The target is a type III secretion system chaperone from a Parachlamydiaceae bacterium. Its binding site combines a helical face with neighbouring strands and loops.

Target sequence: MLEKLIENLIPDMELGNTKLASEVPGTYAIPLDDGLTVLISEIPNGISLKCSVAPYPKVHEEIFSTQAMLGNLFGQGTRGATLGLSNDGNTLTLTQIIDYNIDYKEFKELLEDFINAVDFWRDEALNHK

Starting design, a 93-residue minibinder: SRAERFARILAKAPASLKGLVFNALFEVYIYFNDEQNASELEYFLDALGSAKDDDEIIRVVEEILEALEELGVDDPSFDLDELLREARRRRRR

Backbone model:
């Protein structure tokens, strides 16, 4: 029940004046302080969190890709989310799927962990080299 | 290491297929990285690493998707089917 989770999130994140519902039904856009946006969507198997984190590094790409794969494999800085690459290969992404019933307290903690992972990997990508 | 091998394969992939290759490589490592599936893991890594054109890459990813389905794996992190359909649409143009 994503709608109720979002309703509870609004006061906790002080989003009262922000239009969170997107043009796509069941999808909400949560703004972050740095101009990024977390898309939270209902999906057939639960809830999806997704963020376009940063441009994918173009210099020493193999070193960065090694770090990203290690992050996915061993949970380094990902905190349960999965690093990915946008379809056009230009943007580092983070995605997390919640495929179980989740209460608001757990949802908020998971979202905060997801945001921390976004911040970590944005710094890694932007400072790479 | 295997992460370095994945990174080299990704670096060689065409820009239009890097997202597909990244996601396919991750799924292969997650679900075939054990003693029982080690030979199939090595096969997929070799096949992607030696692919000579976009059609070979797409074909290997199709084989990966079939192998994941045989294991009973849904792809909760990525939609490989949608990425494959998009890659094929771009190839037909």
């Amino acid at each position: 029940m994503l709608e109720k989770l979002i309703e509870n999130l609004i006061p906790d994140m002080e989003l009262g004046n922000t239009k969170l519902a997107s043009e796509v039904p069941g999808t909400y856009a949560i703004p972050l302080d740095d101009g990024l946006t977390v898309l939270i969507s209902e999906i057939p198997n639960g809830i999806s969190l997704k963020c376009s984190v940063a441009p994918y590094p173009k210099v020493h790409e193999e070193i960065f890709s090694t770090q990203a794969m290690l992050g996915n494999l061993f949970g380094q800085g990902t905190r349960g989310a999965t690093l990915g690459l946008s379809n056009d290969g230009n943007t580092l992404t983070l995605t997390q799927i919640i495929d179980y019933n989740i209460d608001y307290k757990e949802f908020k903690e998971l979202l905060e962990d997801f945001i921390n992972a976004v911040d970590f990997w944005r710094d890694e990508a932007l400072n790479h080299k | 290491s295997r992460a370095e091998r994945f990174a080299r394969i990704l670096a060689k992939a065409p820009a239009s297929l890097k997202g597909l290759v990244f996601n396919a490589l991750f799924e292969v490592y997650i679900y075939f990285n054990d003693e029982q599936n080690a030979s199939e893991l090595e096969y997929f890594l070799d096949a992607l690493g030696s692919a000579k054109d976009d059609d070979e890459i797409i074909r290997v990813v199709e084989e990966i998707l079939e192998a994941l389905e045989e294991l009973g794996v849904d792809d909760p992190s990525f939609d490989l089917d949608e990425l494959l359909r998009e890659a094929r649409r771009r190839r037909r143009r």

At the outset, binder helix 1 lies along target E62, S65, M69 and L70, while helix 2 covers target N72, L73 and the T82–L85 strand. All structures and binding changes here are computed, not measured.

## Variant 1: F6→N, N23→M, L25→Q

Binder F6 rests on target M69, which L25 grazes, and binder N23 skims target G84 and L85. With these mutations, the modelled complex seems about as tightly bound, so the starting design stays. Binder N6 and Q25 both meet target M69, and M23 only brushes the strand. New backbone hydrogen bonds to target S86 and N87 may offset binder F78 leaving target T82.

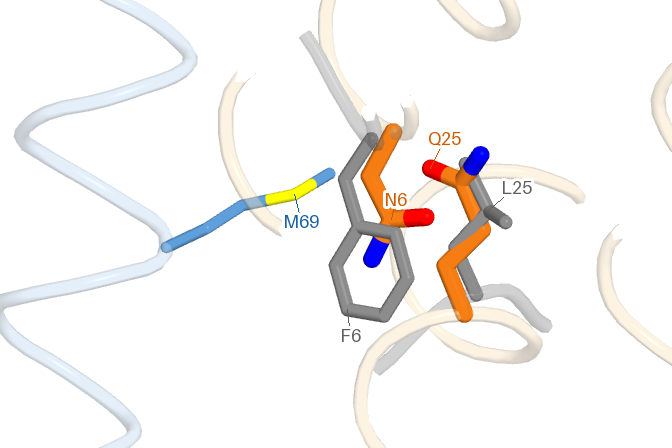
F6→N and L25→Q at target M69, with old side chains gray, new ones orange and target residues blue. Only one of the repeated predictions is pictured each time, with dashes for its possible hydrogen bonds; the description keeps to bonds found in a majority of the models.

## Variant 2: A3→V, F22→A, F26→L

Binder A3 contacts target M69 and L70, F22 covers target L83–L85, and F26 meets target N72 and T82. The predicted interface is worse than that of the running best. No reliable pose emerges, though stripping the F22 ring from the strand is a plausible cost.

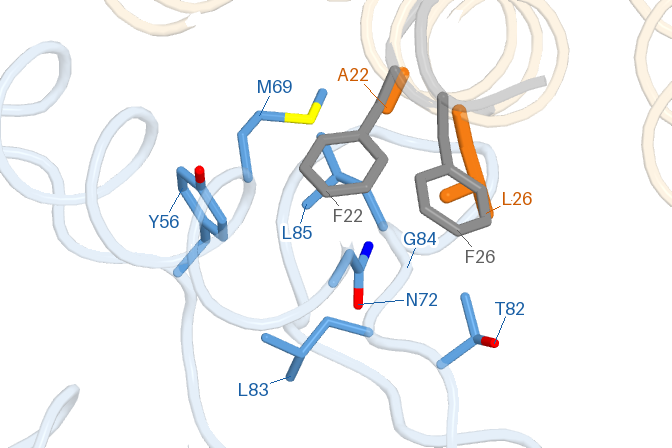
F22→A and F26→L, overlaid on the earlier pose, near target N72 and T82–L85.

## Variant 3: R8→N, A15→S, F26→E

Binder R8 grazes target E62, A15 skims target N87–G89, and F26 leans on target N72 and T82. The expected effect on affinity is detrimental. The binder's placement is uncertain, but partly burying a glutamate could be unfavorable.

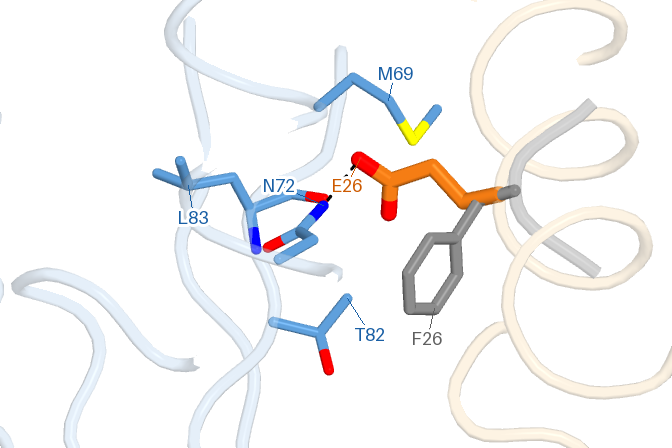
F26→E beside target M69, N72, T82 and L83.

## Variant 4: A7→V, G19→R

Binder A7 sits against target E62 and S65, and G19 lightly touches target L85–N87. Per the model, binding moves downward. There is no dependable pose to inspect; either position may lack room for a larger residue.

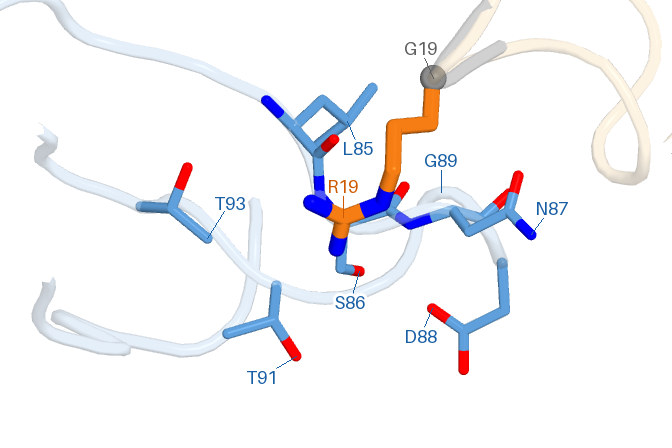
G19→R, overlaid on the earlier pose, near target L85–G89.

## Variant 5: Y29→F, P76→T

Binder Y29 rests on target L73, while P76 has no lasting contact. The pair is predicted to enhance binding and becomes the running best. Binder F29 reaches both target M69 and L73, and T76 stays off the interface. Dropping the hydroxyl probably suits this nonpolar patch, although the two mutations are not tested separately.

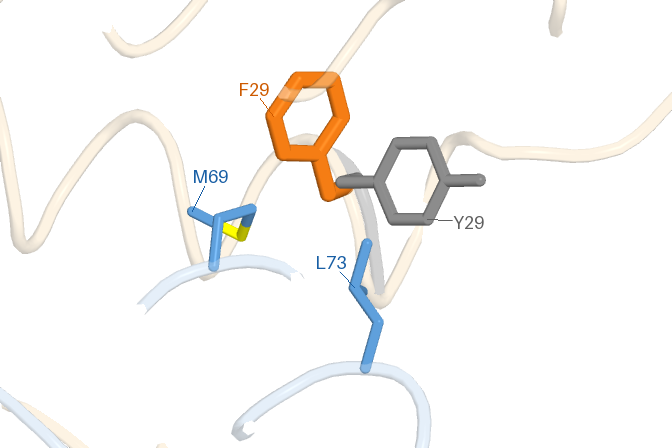
Y29→F beside target M69 and L73.

## Variant 6: F6→Y, S77→N

Binder F6 lies against target S65 and M69, and S77 against target T82. Relative to the running best, these mutations make the modelled interaction much weaker. With no trustworthy pose, the cost of burying a tyrosine hydroxyl is only a possible explanation.

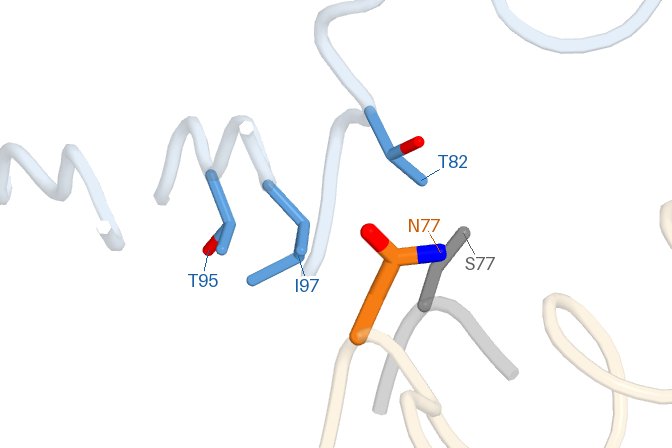
S77→N near target T82, T95 and I97.

## Variant 7: A15→L, K18→M

Binder A15 brushes target N87–G89, and K18 grazes target L85 and G89. With both replaced, the predicted complex seems far more loosely bound. Its geometry is unresolved, and the light original contacts do not explain so large a loss.

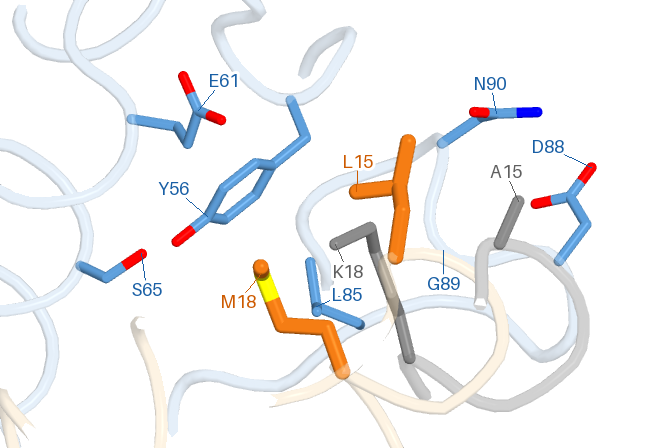
A15→L and K18→M near target E61, L85, D88 and G89.

## Variant 8: A7→D, L10→F, L83→V

Binder A7 contacts target E62, S65 and T66, L10 meets target L85, and binder L83 skims target N87. The computed interface is far worse than that of the running best. No pose is reliable, but aspartate could repel target E62, and phenylalanine could crowd position 10.

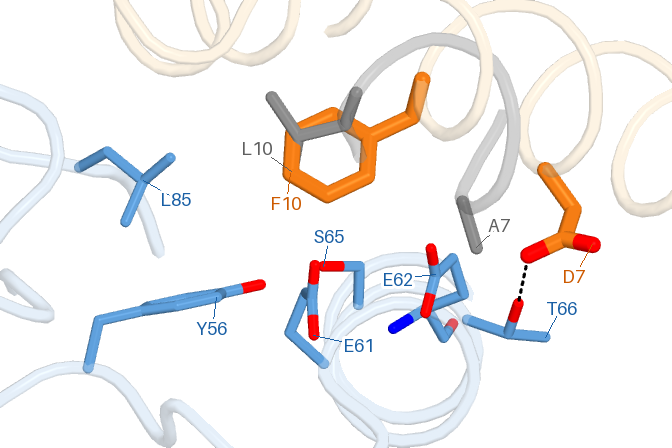
A7→D and L10→F near target E62, S65, T66 and L85.

## Variant 9: E4→R, L10→Y

Binder E4 just reaches target T66, while L10 rests on target L85. The expected effect on affinity is strongly detrimental. The binder cannot be placed with confidence, though a second loss with a ring at position 10 suggests limited space.

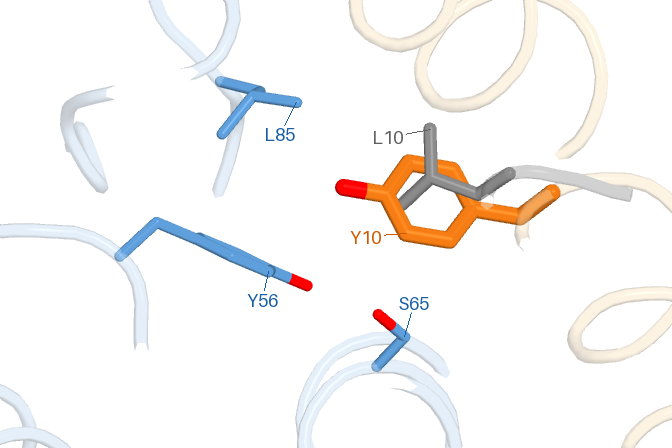
L10→Y beside target Y56, S65 and L85.

## Variant 10: A11→N, S16→G, G19→Q

Binder A11 contacts target E62, while binder S16 and G19 skim the target loop around N87. Per the model, binding drops sharply. No clear pose results. As with arginine earlier, a side chain at position 19 may obstruct close approach, and glycine at 16 could loosen the helix.

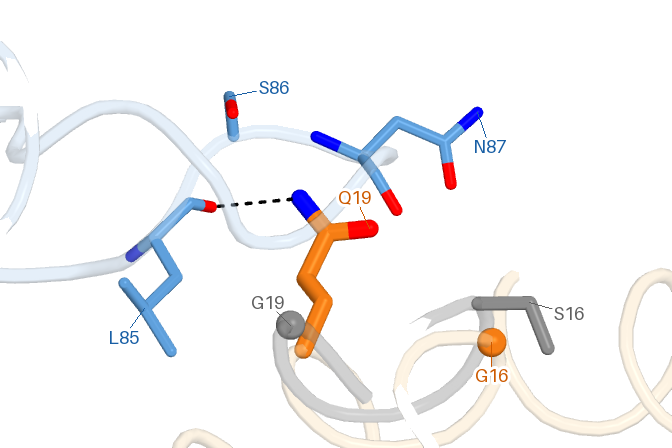
S16→G and G19→Q near target L85, S86 and N87.

## Variant 11: A7→G, L10→I

Binder A7 presses on target E62, S65 and T66, and L10 on target L85. The prediction is enhanced binding, and both mutations carry forward. Binder G7 now only grazes those partners, and I10 shifts to target S65. The binder's A3 backbone gains a hydrogen bond to target T66, and R8 settles on target E62. Losing a methyl group may let the helices sit closer.

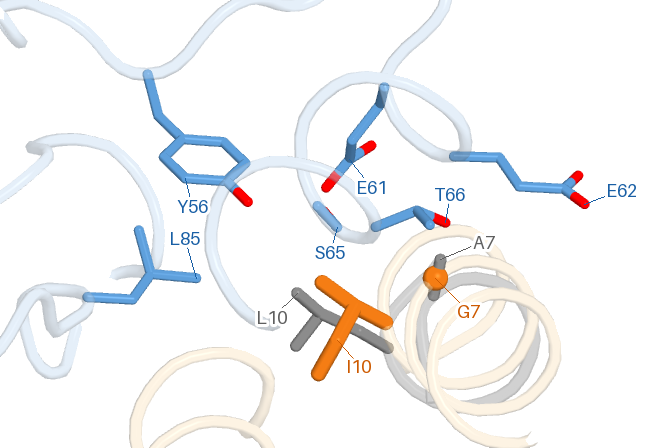
A7→G and L10→I near target E62, S65, T66 and L85.

## Variant 12: I10→V, F22→L

Binder I10 touches target S65, and F22 spans target Y56, A68 and L83–L85. Together the mutations make the predicted interaction much weaker. Binder V10 keeps its partner, but L22 loses target A68 and L83. Binder F26 slides along the strand, and D75 gains a hydrogen bond to target N45. Leucine probably underfills the space the ring occupied.

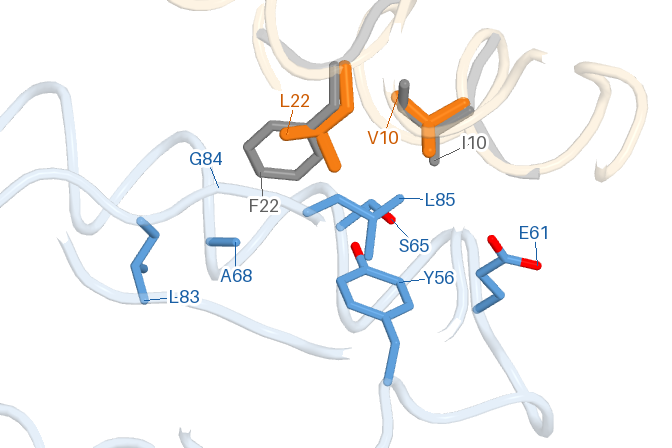
I10→V and F22→L near target Y56, S65, A68 and L83–L85.

## Variant 13: F22→L, F78→M

Binder F22 bridges target Y56, A68 and the strand, while F78 covers target T82 and G84. With these mutations, the modelled complex seems far more loosely bound. The pose is uncertain, but another loss involving F22 points toward a need for its ring.

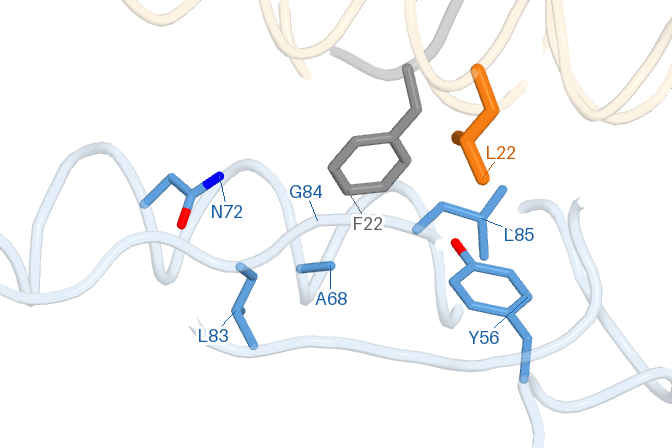
F22→L among target Y56, A68, N72 and L83–L85.

## Variant 14: L25→V, E86→K, R90→P

Binder E86 hydrogen-bonds to target N87, which binder R90 grazes; L25 has no stable contact. The predicted interface is worse than that of the running best. Binder K86 only brushes target N87, and neither V25 nor P90 engages. The lost hydrogen bond may matter, as may a proline in helix 5.

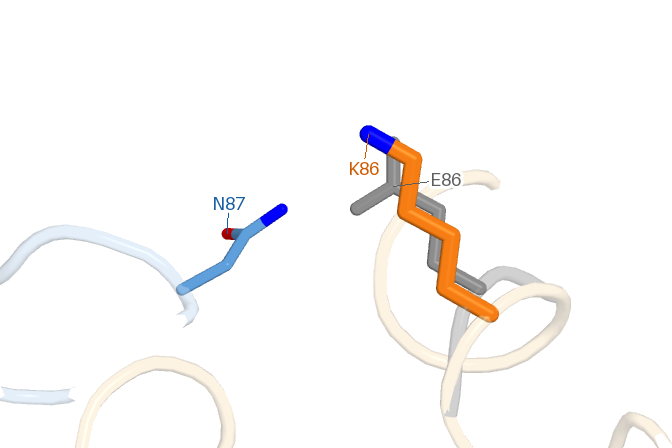
E86→K beside target N87.

## Variant 15: F6→Y, L83→I

Binder F6 contacts target S65 and M69, and binder L83 meets target N87. The expected effect on affinity is detrimental. Binder I83 keeps its contact, but Y6 retains only target M69, and the hydrogen bond to target T66 disappears. The added hydroxyl may nudge helix 1 out of place.

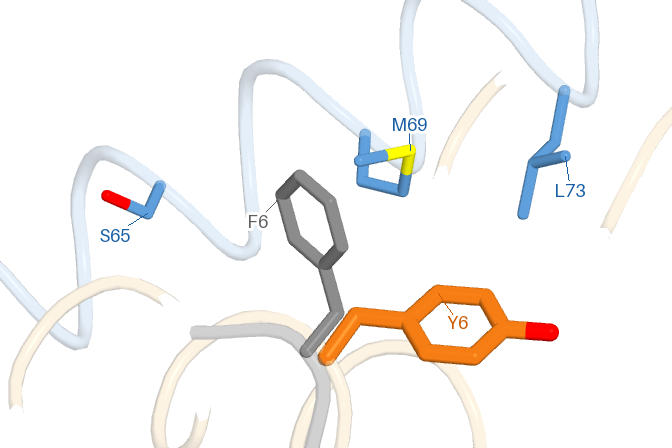
F6→Y near target S65, M69 and L73.

## Variant 16: F26→A, S77→P, L80→V

Binder F26 lies on target M69, N72 and T82, S77 grazes target T82, and L80 has no steady partner. Per the model, binding rises sharply, giving a new running best.

Binder A26 makes only light contacts, and F22 loses target A68 and L83. However, binder P77 meets target T82 and T95, and I30 reaches target T82. Binder D75 rests on target I43 and hydrogen-bonds to target N45. Less bulk at 26 and a stiffer loop may together let this flank close in.

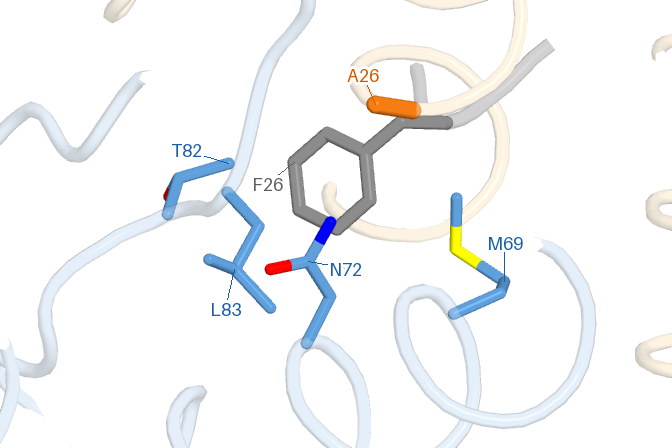
F26→A near target M69, N72, T82 and L83.

## Variant 17: V28→L, I58→L, F78→L

Binder F78 covers target T82 and G84, while V28 and I58 lack lasting contacts. The set is predicted to enhance binding and is kept. Binder L78 holds the same partners and A3 gains target M69, though P77 leaves target T95 and binder L83 leaves target N87. These contacts do not clearly explain the gain; packing within the binder may contribute.

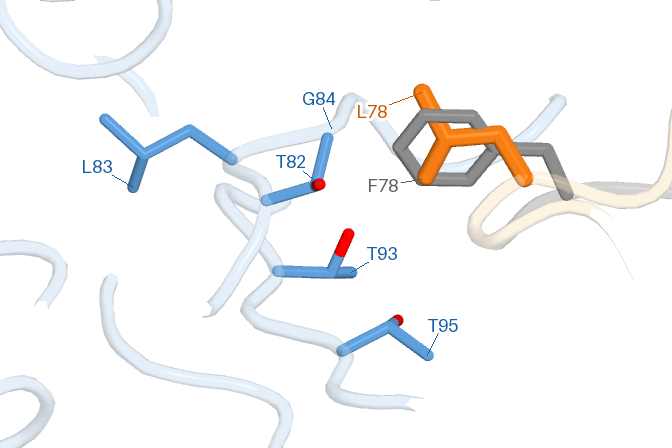
F78→L near target T82, G84 and T95.

## Variant 18: F29→K, N33→Y

Binder F29 rests on target M69 and L73, and N33 skims the latter. The mutations make the predicted interaction weaker. Binder K29 hydrogen-bonds to target T82, and Y33 to the backbone of target L73, while helix 1 trades several contacts and loses its bond to target T66. The new polar bonds apparently do not repay the lost nonpolar packing.

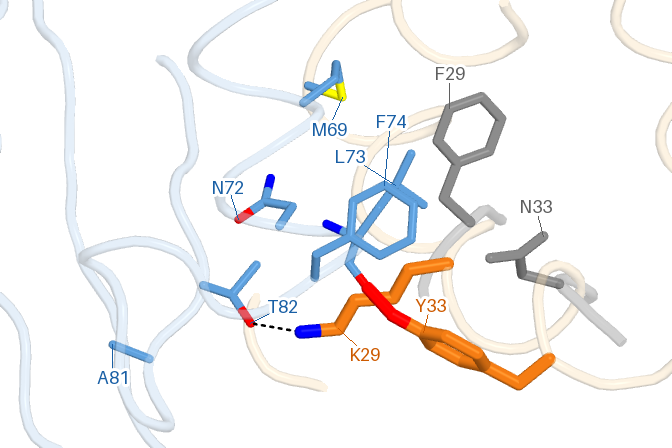
F29→K and N33→Y near target M69, L73 and T82.

## The resulting design

Variant 17 is the best overall, with predicted binding far better than at the start. It carries A7→G, L10→I, F26→A, V28→L, Y29→F, I58→L, P76→T, S77→P, F78→L and L80→V.

Final sequence: SRAERFGRIIAKAPASLKGLVFNALAELFIYFNDEQNASELEYFLDALGSAKDDDEILRVVEEILEALEELGVDDTPLDVDELLREARRRRRR

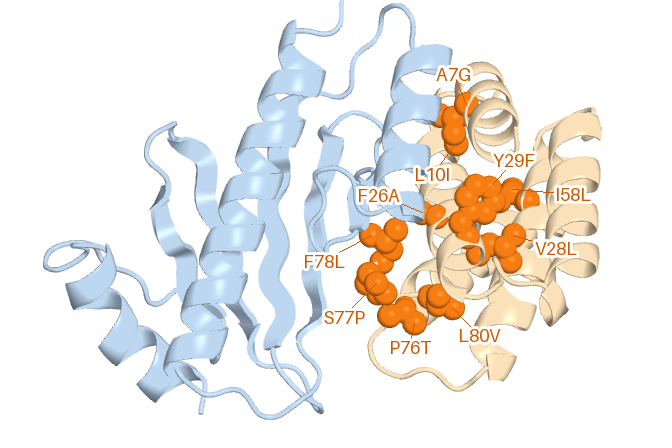
The final complex, with the target pale blue, the binder pale orange and changed side chains as orange spheres.

## What this target wants

Every variant combines mutations, so preferences at single positions are inferences. The predictions favor phenylalanine at binder 22, against target Y56, G84 and L85, and at 29, against target M69 and L73. Binder F6 also covers target M69, although asparagine there is tolerated in one combination.

They favor small residues at binder 7, 19 and 26, isoleucine at 10, and nonpolar I30, P77 and L78 around target T82. Polar links complete the modelled interface: binder K18 forms a salt bridge with target E61, while hydrogen bonds join the binder's A3 backbone to target T66, binder N23 to the backbone of target L85, and binder D75 to target N45.

On the binder, the predictions discourage shrinking F22, enlarging positions 7 or 19, rings at 10, tyrosine at 6, glutamate at 26 and lysine at 29.